The target is the RNA chaperone Hfq from Bacillaceae.

Target sequence: MKKIDIQSAFLNEIRRKKIPISLTLKNGKIIKGQLTNFDEYTIVLNTKNYQQMYYKSQIMTIVPLGQMNF

Starting binder sequence: SKNFKYAAIFFMGFEDLLKEIGDMDEFFDKLISALDREIEEFEKEGIDEDIIQAVRDMRDLIESLRERIRENGGKNWTEIAKQAFLEMQLKAFQ

Co-folded model of the target and the binder:
């Protein structure tokens, strides 16, 4: 299974179930929020105060803060 | 997979990180440090213990990986790391 296929399945499930996530960026910053959208290169996260886009290349890890099923 | 009920940790952007950090220990230190900080934050915030334990387990697997690479003299460490992270992600989706 290709990495892109698994990544899309992972992100789709998070978006569909509205599971909050914790991102760790390459610079070590930890950001929590709700995934609202994504495409091949980016994700969009809704935090308490604003919506922020992150390039996938900025991200080290994503931890879903709820149960995943696929 | 069918028995998976905990959060899956997904590594993203690690290929670019491998290119940016040429030193094996610096790469693993950065990743482990990020996971340790995340665990500490989760503990303070009262995140579900099953999620915290999943992150701890991943951290331990990554340290085991570093140790195995060191035992082999660090040879081909970037390719070994790439393969191992792909396998970890596939296993999380079983």
């Amino acid at each position: 299974m290709k990495k892109i296929d698994i990544q899309s399945a992972f992100l789709n499930e998070i978006r569909r179930k509205k599971i909050p996530i914790s991102l760790t960026l390459k610079n070590g910053k930890i950001i929590k929020g709700q995934l609202t959208n994504f495409d091949e290169y980016t994700i969009v996260l809704n935090t308490k105060n604003y919506q922020q886009m992150y390039y996938k290349s900025q991200i080290m890890t994503i931890v879903p803060l709820g149960q995943m099923n696929f | 997979s069918k028995n998976f009920k905990y959060a899956a940790i997904f590594f993203m952007g690690f290929e670019d990180l491998l290119k940016e950090i040429g030193d094996m220990d610096e790469f693993f230190d950065k990743l482990i440090s990020a996971l340790d900080r995340e665990i500490e934050e989760f503990e303070k915030e009262g995140i579900d213990e099953d999620i915290i334990q999943a992150v701890r387990d991943m951290r331990d697997l990554i340290e085991s990986l570093r140790e195995r690479i060191r035992e082999n003299g660090g040879k081909n460490w970037t390719e070994i790391a790439k393969q191992a992270f792909l396998e970890m992600q596939l296993k999380a989706f079983q």

All structures and effects on binding described here come from computation, not from experiment.

## Trial 1: R37K

R37K, in binder helix 2, is predicted to leave binding about the same as in the starting design, which serves as the reference until an edit improves on it. Like arginine, lysine hydrogen-bonds to the backbone of target Gly28 and rests against Ile30, so either long, positively charged side chain appears to serve. Arg37 stays.

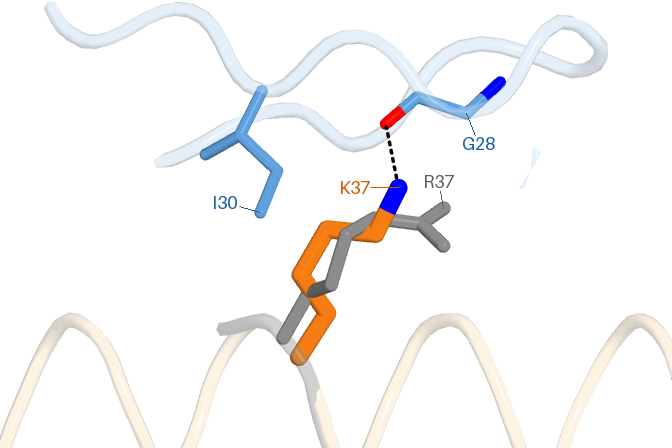
R37K beside target Gly28 and Ile30, with the old side chain in gray, the new one in orange and target residues in blue. The close-ups each come from a single predicted structure, whose polar contacts are dashed; the text goes by what most predictions agree on, which may be fewer bonds.

## Trial 2: E41Q

Removing a charge from helix 2 with E41Q is predicted to be harmless but brings no gain. Glutamate only grazes target Ile30 and Lys32, and glutamine grazes Ile30 alone. A salt bridge from binder Glu20 to target Lys26 also disappears, at no evident cost. The reference is unchanged.

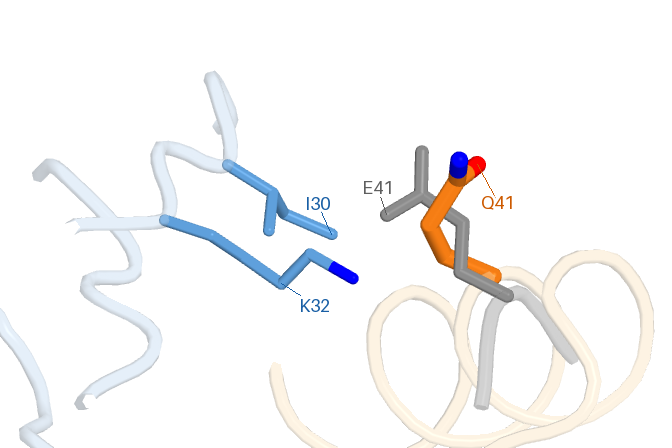
E41Q with target Ile30 and Lys32.

## Trial 3: I9V

With I9V, in the binder's N-terminal loop, predicted binding is about the same. Isoleucine brushes target Ile62 and Val63, whereas the smaller valine settles against Thr61 and Val63. Elsewhere, binder Glu45 gains packing against target Lys32, and binder Glu20 loses its salt bridge to target Lys26. These changes may offset one another, and the edit is not adopted in this trial.

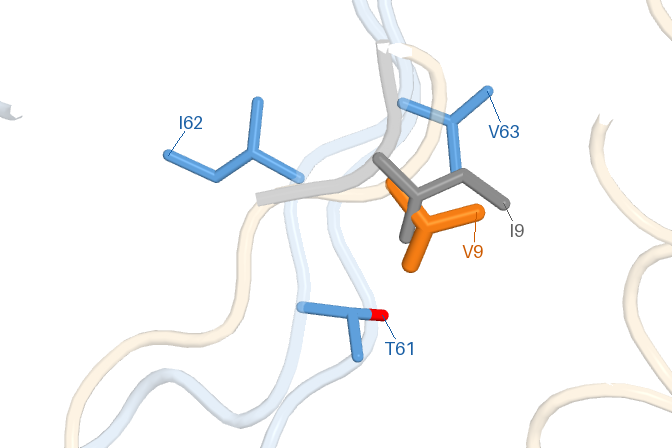
I9V with target Thr61, Ile62 and Val63.

## Trial 4: K5H

K5H, earlier in the same loop, is predicted to be neutral and is not kept. Neither side chain holds a lasting contact with the target, which probably explains the tolerance. Binder Glu45 again gains packing against target Lys32, without apparent benefit.

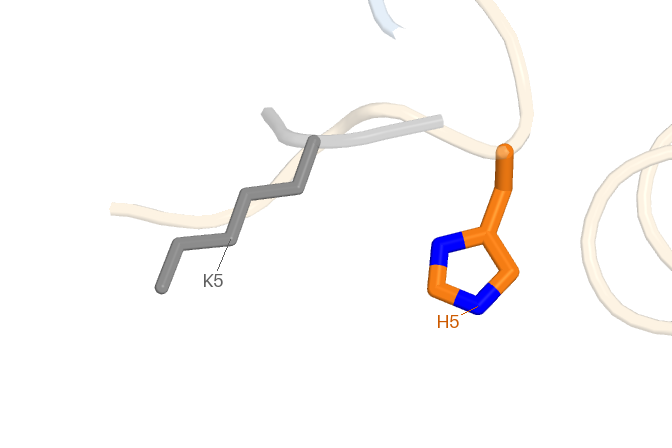
K5H, with the old binder laid onto the new pose and no target residue near enough to draw.

## Trial 5: A8M

The loop edit A8M is expected to give neither a stronger nor a weaker binder. Despite its length, methionine only skims target Ile62, Val63 and Pro64, as alanine does, and so seems to find no pocket to fill. The salt bridge from binder Glu15 to target Lys3 is lost. Ala8 remains.

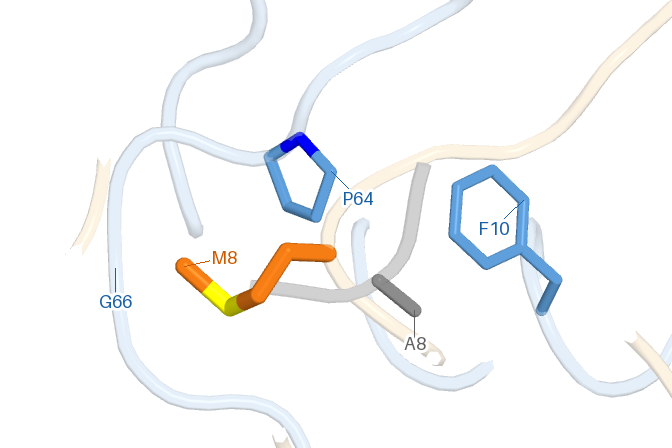
A8M with target Phe10, Pro64 and Gly66.

## Trial 6: V55A

The design carrying V55A, in helix 3, is predicted to bind worse and is discarded. Valine lies against target Val63, while alanine makes no persistent contact. Binder Ala34 also loses its packing against target Met60. Shortening the side chain probably loosens the cover over these hydrophobic strand residues.

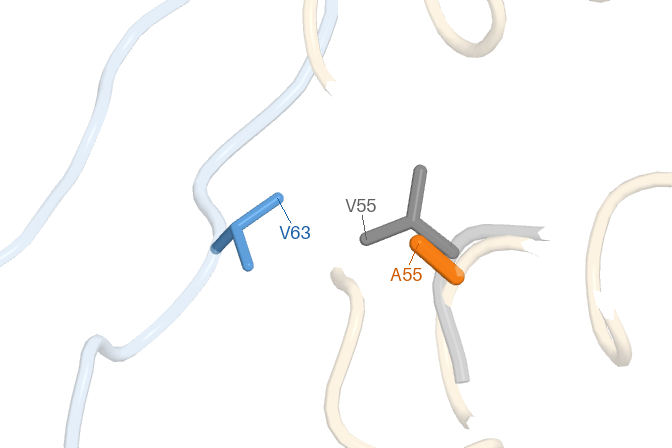
V55A with target Val63.

## Trial 7: A34V

A34V, in helix 2, is predicted to be helpful, and this design becomes the reference. Alanine reaches only target Met60, whereas valine's two extra methyl groups let it meet Thr24 as well, plausibly filling space over the target's strands.

The polar contacts also rearrange. Binder Gly13 gains a backbone hydrogen bond with target Met60, and binder Glu38 gains a hydrogen bond to target Thr61. Binder Asp16 replaces Glu20 as the salt-bridge partner of target Lys26, while binder Lys30 loses its bond to the Lys26 backbone and its packing against Met60. The predicted gain may reflect this wider adjustment as well as the local fit.

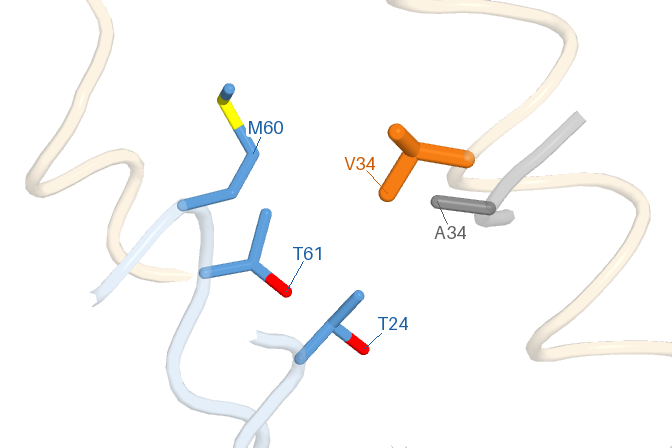
A34V with target Thr24, Met60 and Thr61.

## Trial 8: K82A

Predicted binding is essentially unaffected by K82A, in helix 4. Neither lysine nor alanine engages the target consistently, so this charge appears to matter little to the interface. The edit is not carried forward.

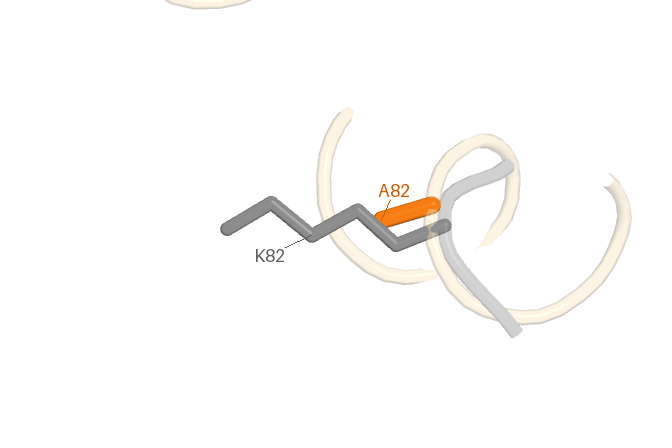
K82A, with no target residue close enough to be shown.

## Trial 9: E38L

E38L, in helix 2, is expected to make a weaker binder and is rejected. In the reference, glutamate hydrogen-bonds to target Thr24 and Thr61. Leucine has no polar group to offer them and leans on target Ile30 instead. Binder Gly13 also loses its backbone hydrogen bonds with target Ile59 and Met60. The new hydrophobic contact apparently cannot make up for the lost polar ones.

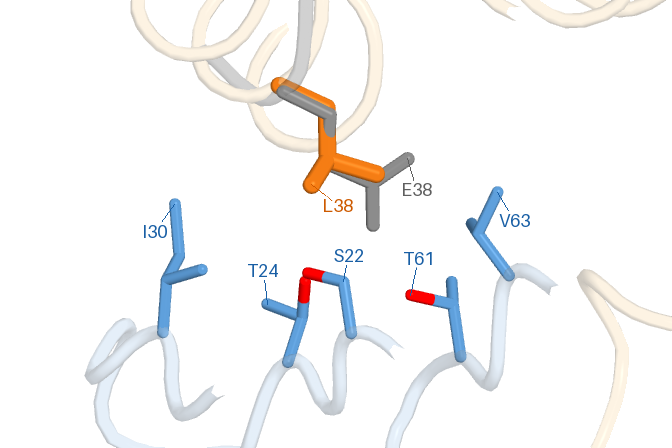
E38L with target Ser22, Thr24, Ile30, Thr61 and Val63.

## Trial 10: L86G

L86G, in helix 4, is predicted to be harmless, though it offers no improvement and is not kept. Leucine makes only glancing contact with target Met1 and Ile6, and glycine makes none that persists. There seems to be little interface to lose here, although glycine generally destabilizes helices.

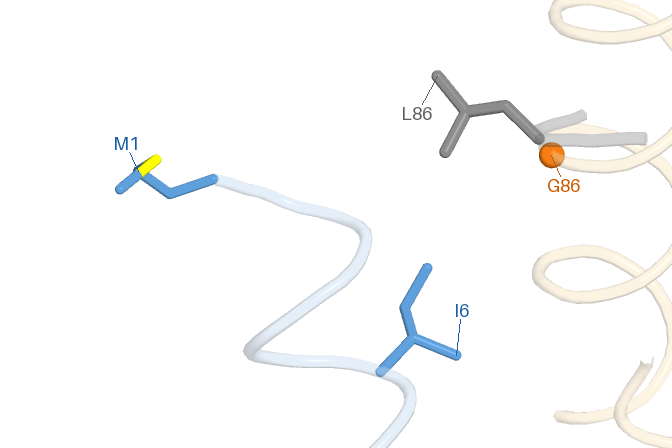
L86G with target Met1 and Ile6.

## Trial 11: F11S

The loop edit F11S is predicted to be harmful, so Phe11 stays. Phenylalanine sits against target Thr61. Serine instead contacts target Ile59 and hydrogen-bonds to the backbones of Lys56 and Ile59. Its neighbors lose packing: binder Ile9 leaves target Val63, and binder Phe10 leaves target Ile6 and Gln7. The aromatic ring may therefore help seat the whole loop, a role not replaced by the new bonds or by added packing of binder Glu38 against target Thr24.

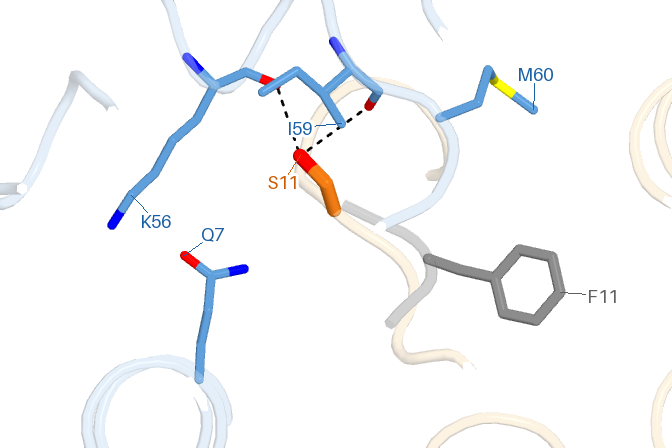
F11S with target Gln7, Lys56, Ile59 and Met60, the old binder being laid onto the new pose.

## Trial 12: A8K

With A8K in the loop, the design is predicted to bind about as well as the reference, which stands. Alanine lightly touches target Ile62 and Pro64. Lysine extends to target Phe10 and Met68 too, but all of its contacts are marginal. As with methionine, extra length seems to add no firm packing.

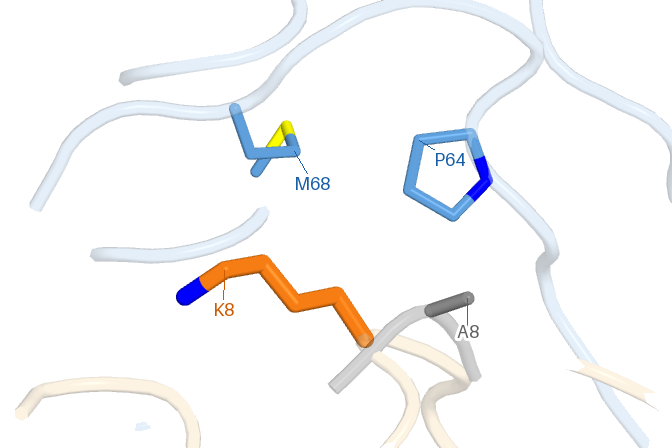
A8K with target Pro64 and Met68.

## Trial 13: I9V

I9V, now made in the design containing Val34, is predicted to bind better and gives the new reference. Both isoleucine and valine lie against target Thr61 and Val63 in this background, so the contacts do not explain the gain. The same loop edit is neutral in trial 3, which suggests that its effect depends on the surrounding design.

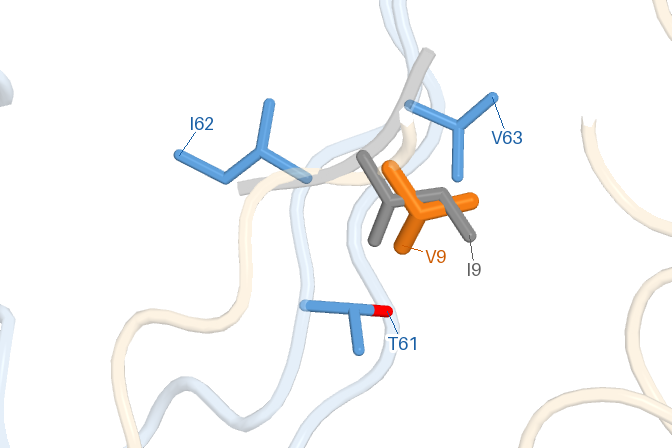
I9V beside target Thr61, Ile62 and Val63.

## Trial 14: E38L

Repeated alongside Val9 and Val34, E38L is again predicted to be harmful and is dropped. Leucine once more trades the hydrogen bonds to target Thr24 and Thr61 for contact with Ile30. This time no contacts are lost elsewhere, which points more directly to glutamate's own bonds as the cause.

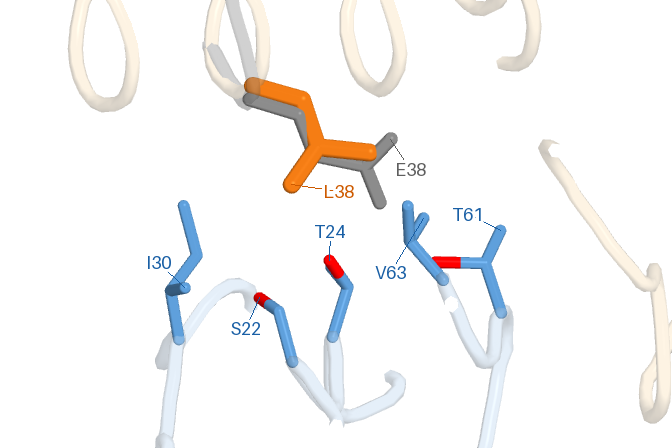
E38L among target Ser22, Thr24, Ile30, Thr61 and Val63.

## Trial 15: M12V

A weaker binder is expected from the loop edit M12V. Methionine spans target Gln7, Lys56, Ile59 and Ile62. Valine keeps the backbone hydrogen bond with target Met60 and most of the packing, but no longer reaches Gln7. Binder Lys30 regains its bond to the backbone of target Lys26, apparently without compensating. This site seems to suit a long, flexible side chain better than a short, branched one, and Met12 is retained.

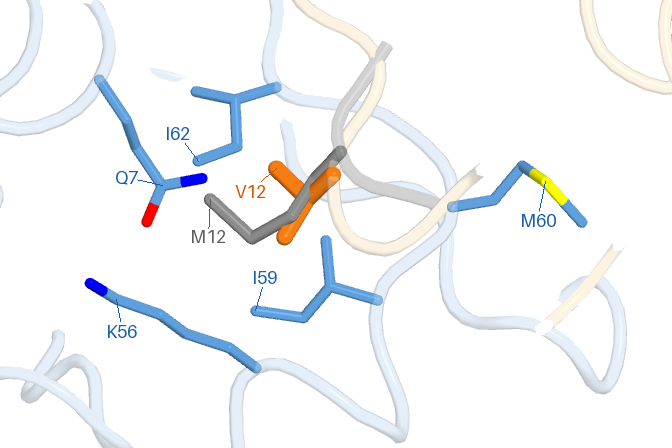
M12V with target Gln7, Lys56, Ile59, Met60 and Ile62.

## Trial 16: F10Y

F10Y, in the binder loop, makes little predicted difference and is not adopted. Tyrosine preserves the packing against target Gln7 and Phe10 and the backbone hydrogen bond with Ile62. It adds a hydrogen bond to Gln7 but gives up packing against Ile6, perhaps an even exchange.

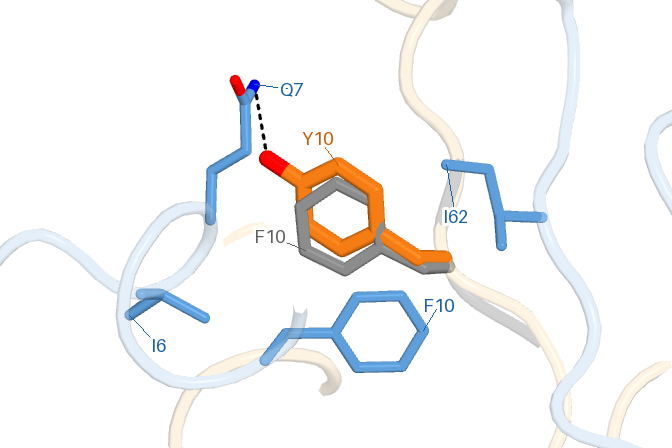
F10Y with target Ile6, Gln7, Phe10 and Ile62.

## Trial 17: E38W

The design with E38W, in helix 2, is predicted to bind far worse and is rejected. The complex cannot be modelled reliably, so tryptophan's contacts are unknown. A plausible explanation is that the edit removes glutamate's hydrogen bonds to target Thr24 and Thr61 while forcing a bulky ring into the interface.

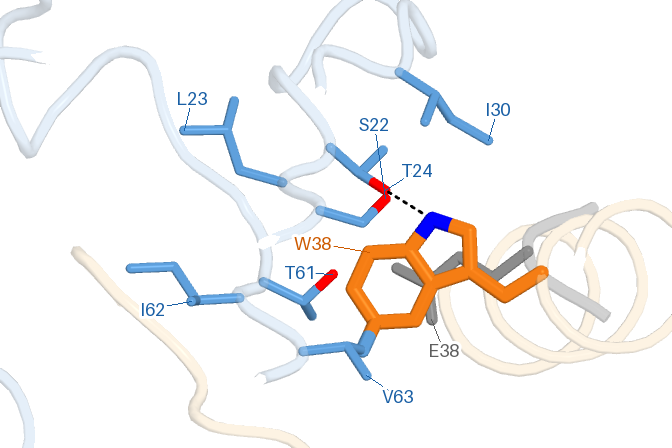
E38W with nearby target residues, including Ser22, Thr24, Ile30, Thr61 and Val63.

## Final design

The best design combines A34V and I9V. It is predicted to bind far better than the starting design, and its interface is modelled with confidence.

Final binder sequence: SKNFKYAAVFFMGFEDLLKEIGDMDEFFDKLISVLDREIEEFEKEGIDEDIIQAVRDMRDLIESLRERIRENGGKNWTEIAKQAFLEMQLKAFQ

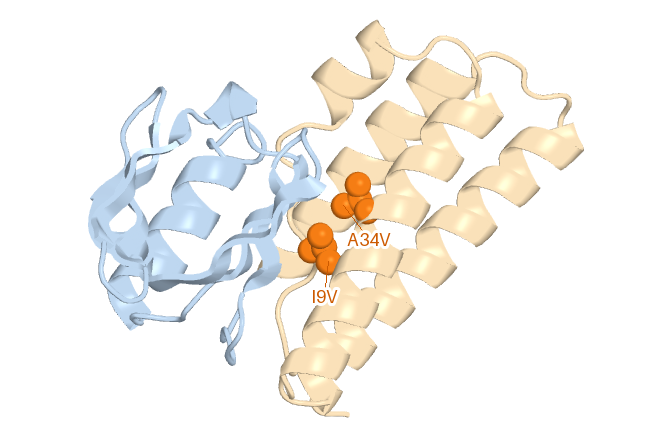
The final complex, with the target in pale blue, the binder in pale orange and side chains that differ from the start as orange spheres.

The predictions favor a binder that lays a hydrophobic loop along the target strand from Met60 to Val63, secured by backbone hydrogen bonds from binder Phe10, Met12 and Gly13. In that loop, they favor valine at position 9 when Val34 is present, accept either phenylalanine or tyrosine at 10, and prefer an aromatic ring at 11 and the long methionine at 12.

On binder helix 2, they favor a compact, branched hydrophobic residue at 34, against target Thr24 and Met60, and glutamate at 38 to hydrogen-bond with target Thr24 and Thr61. Arginine or lysine serves at 37. Binder Phe42 and Phe93 cover further hydrophobic patches, and binder Asp16 and Glu45 pair with target Lys26 and Lys32, although no edit tests these positions.

The substitutions to avoid are leucine and especially tryptophan at binder position 38, serine at 11 and valine at 12, along with alanine at 55, which is tested only in the starting design. The edits tried at positions 5, 8, 41, 82 and 86, where contact is marginal or absent in those trials, bring no predicted gain.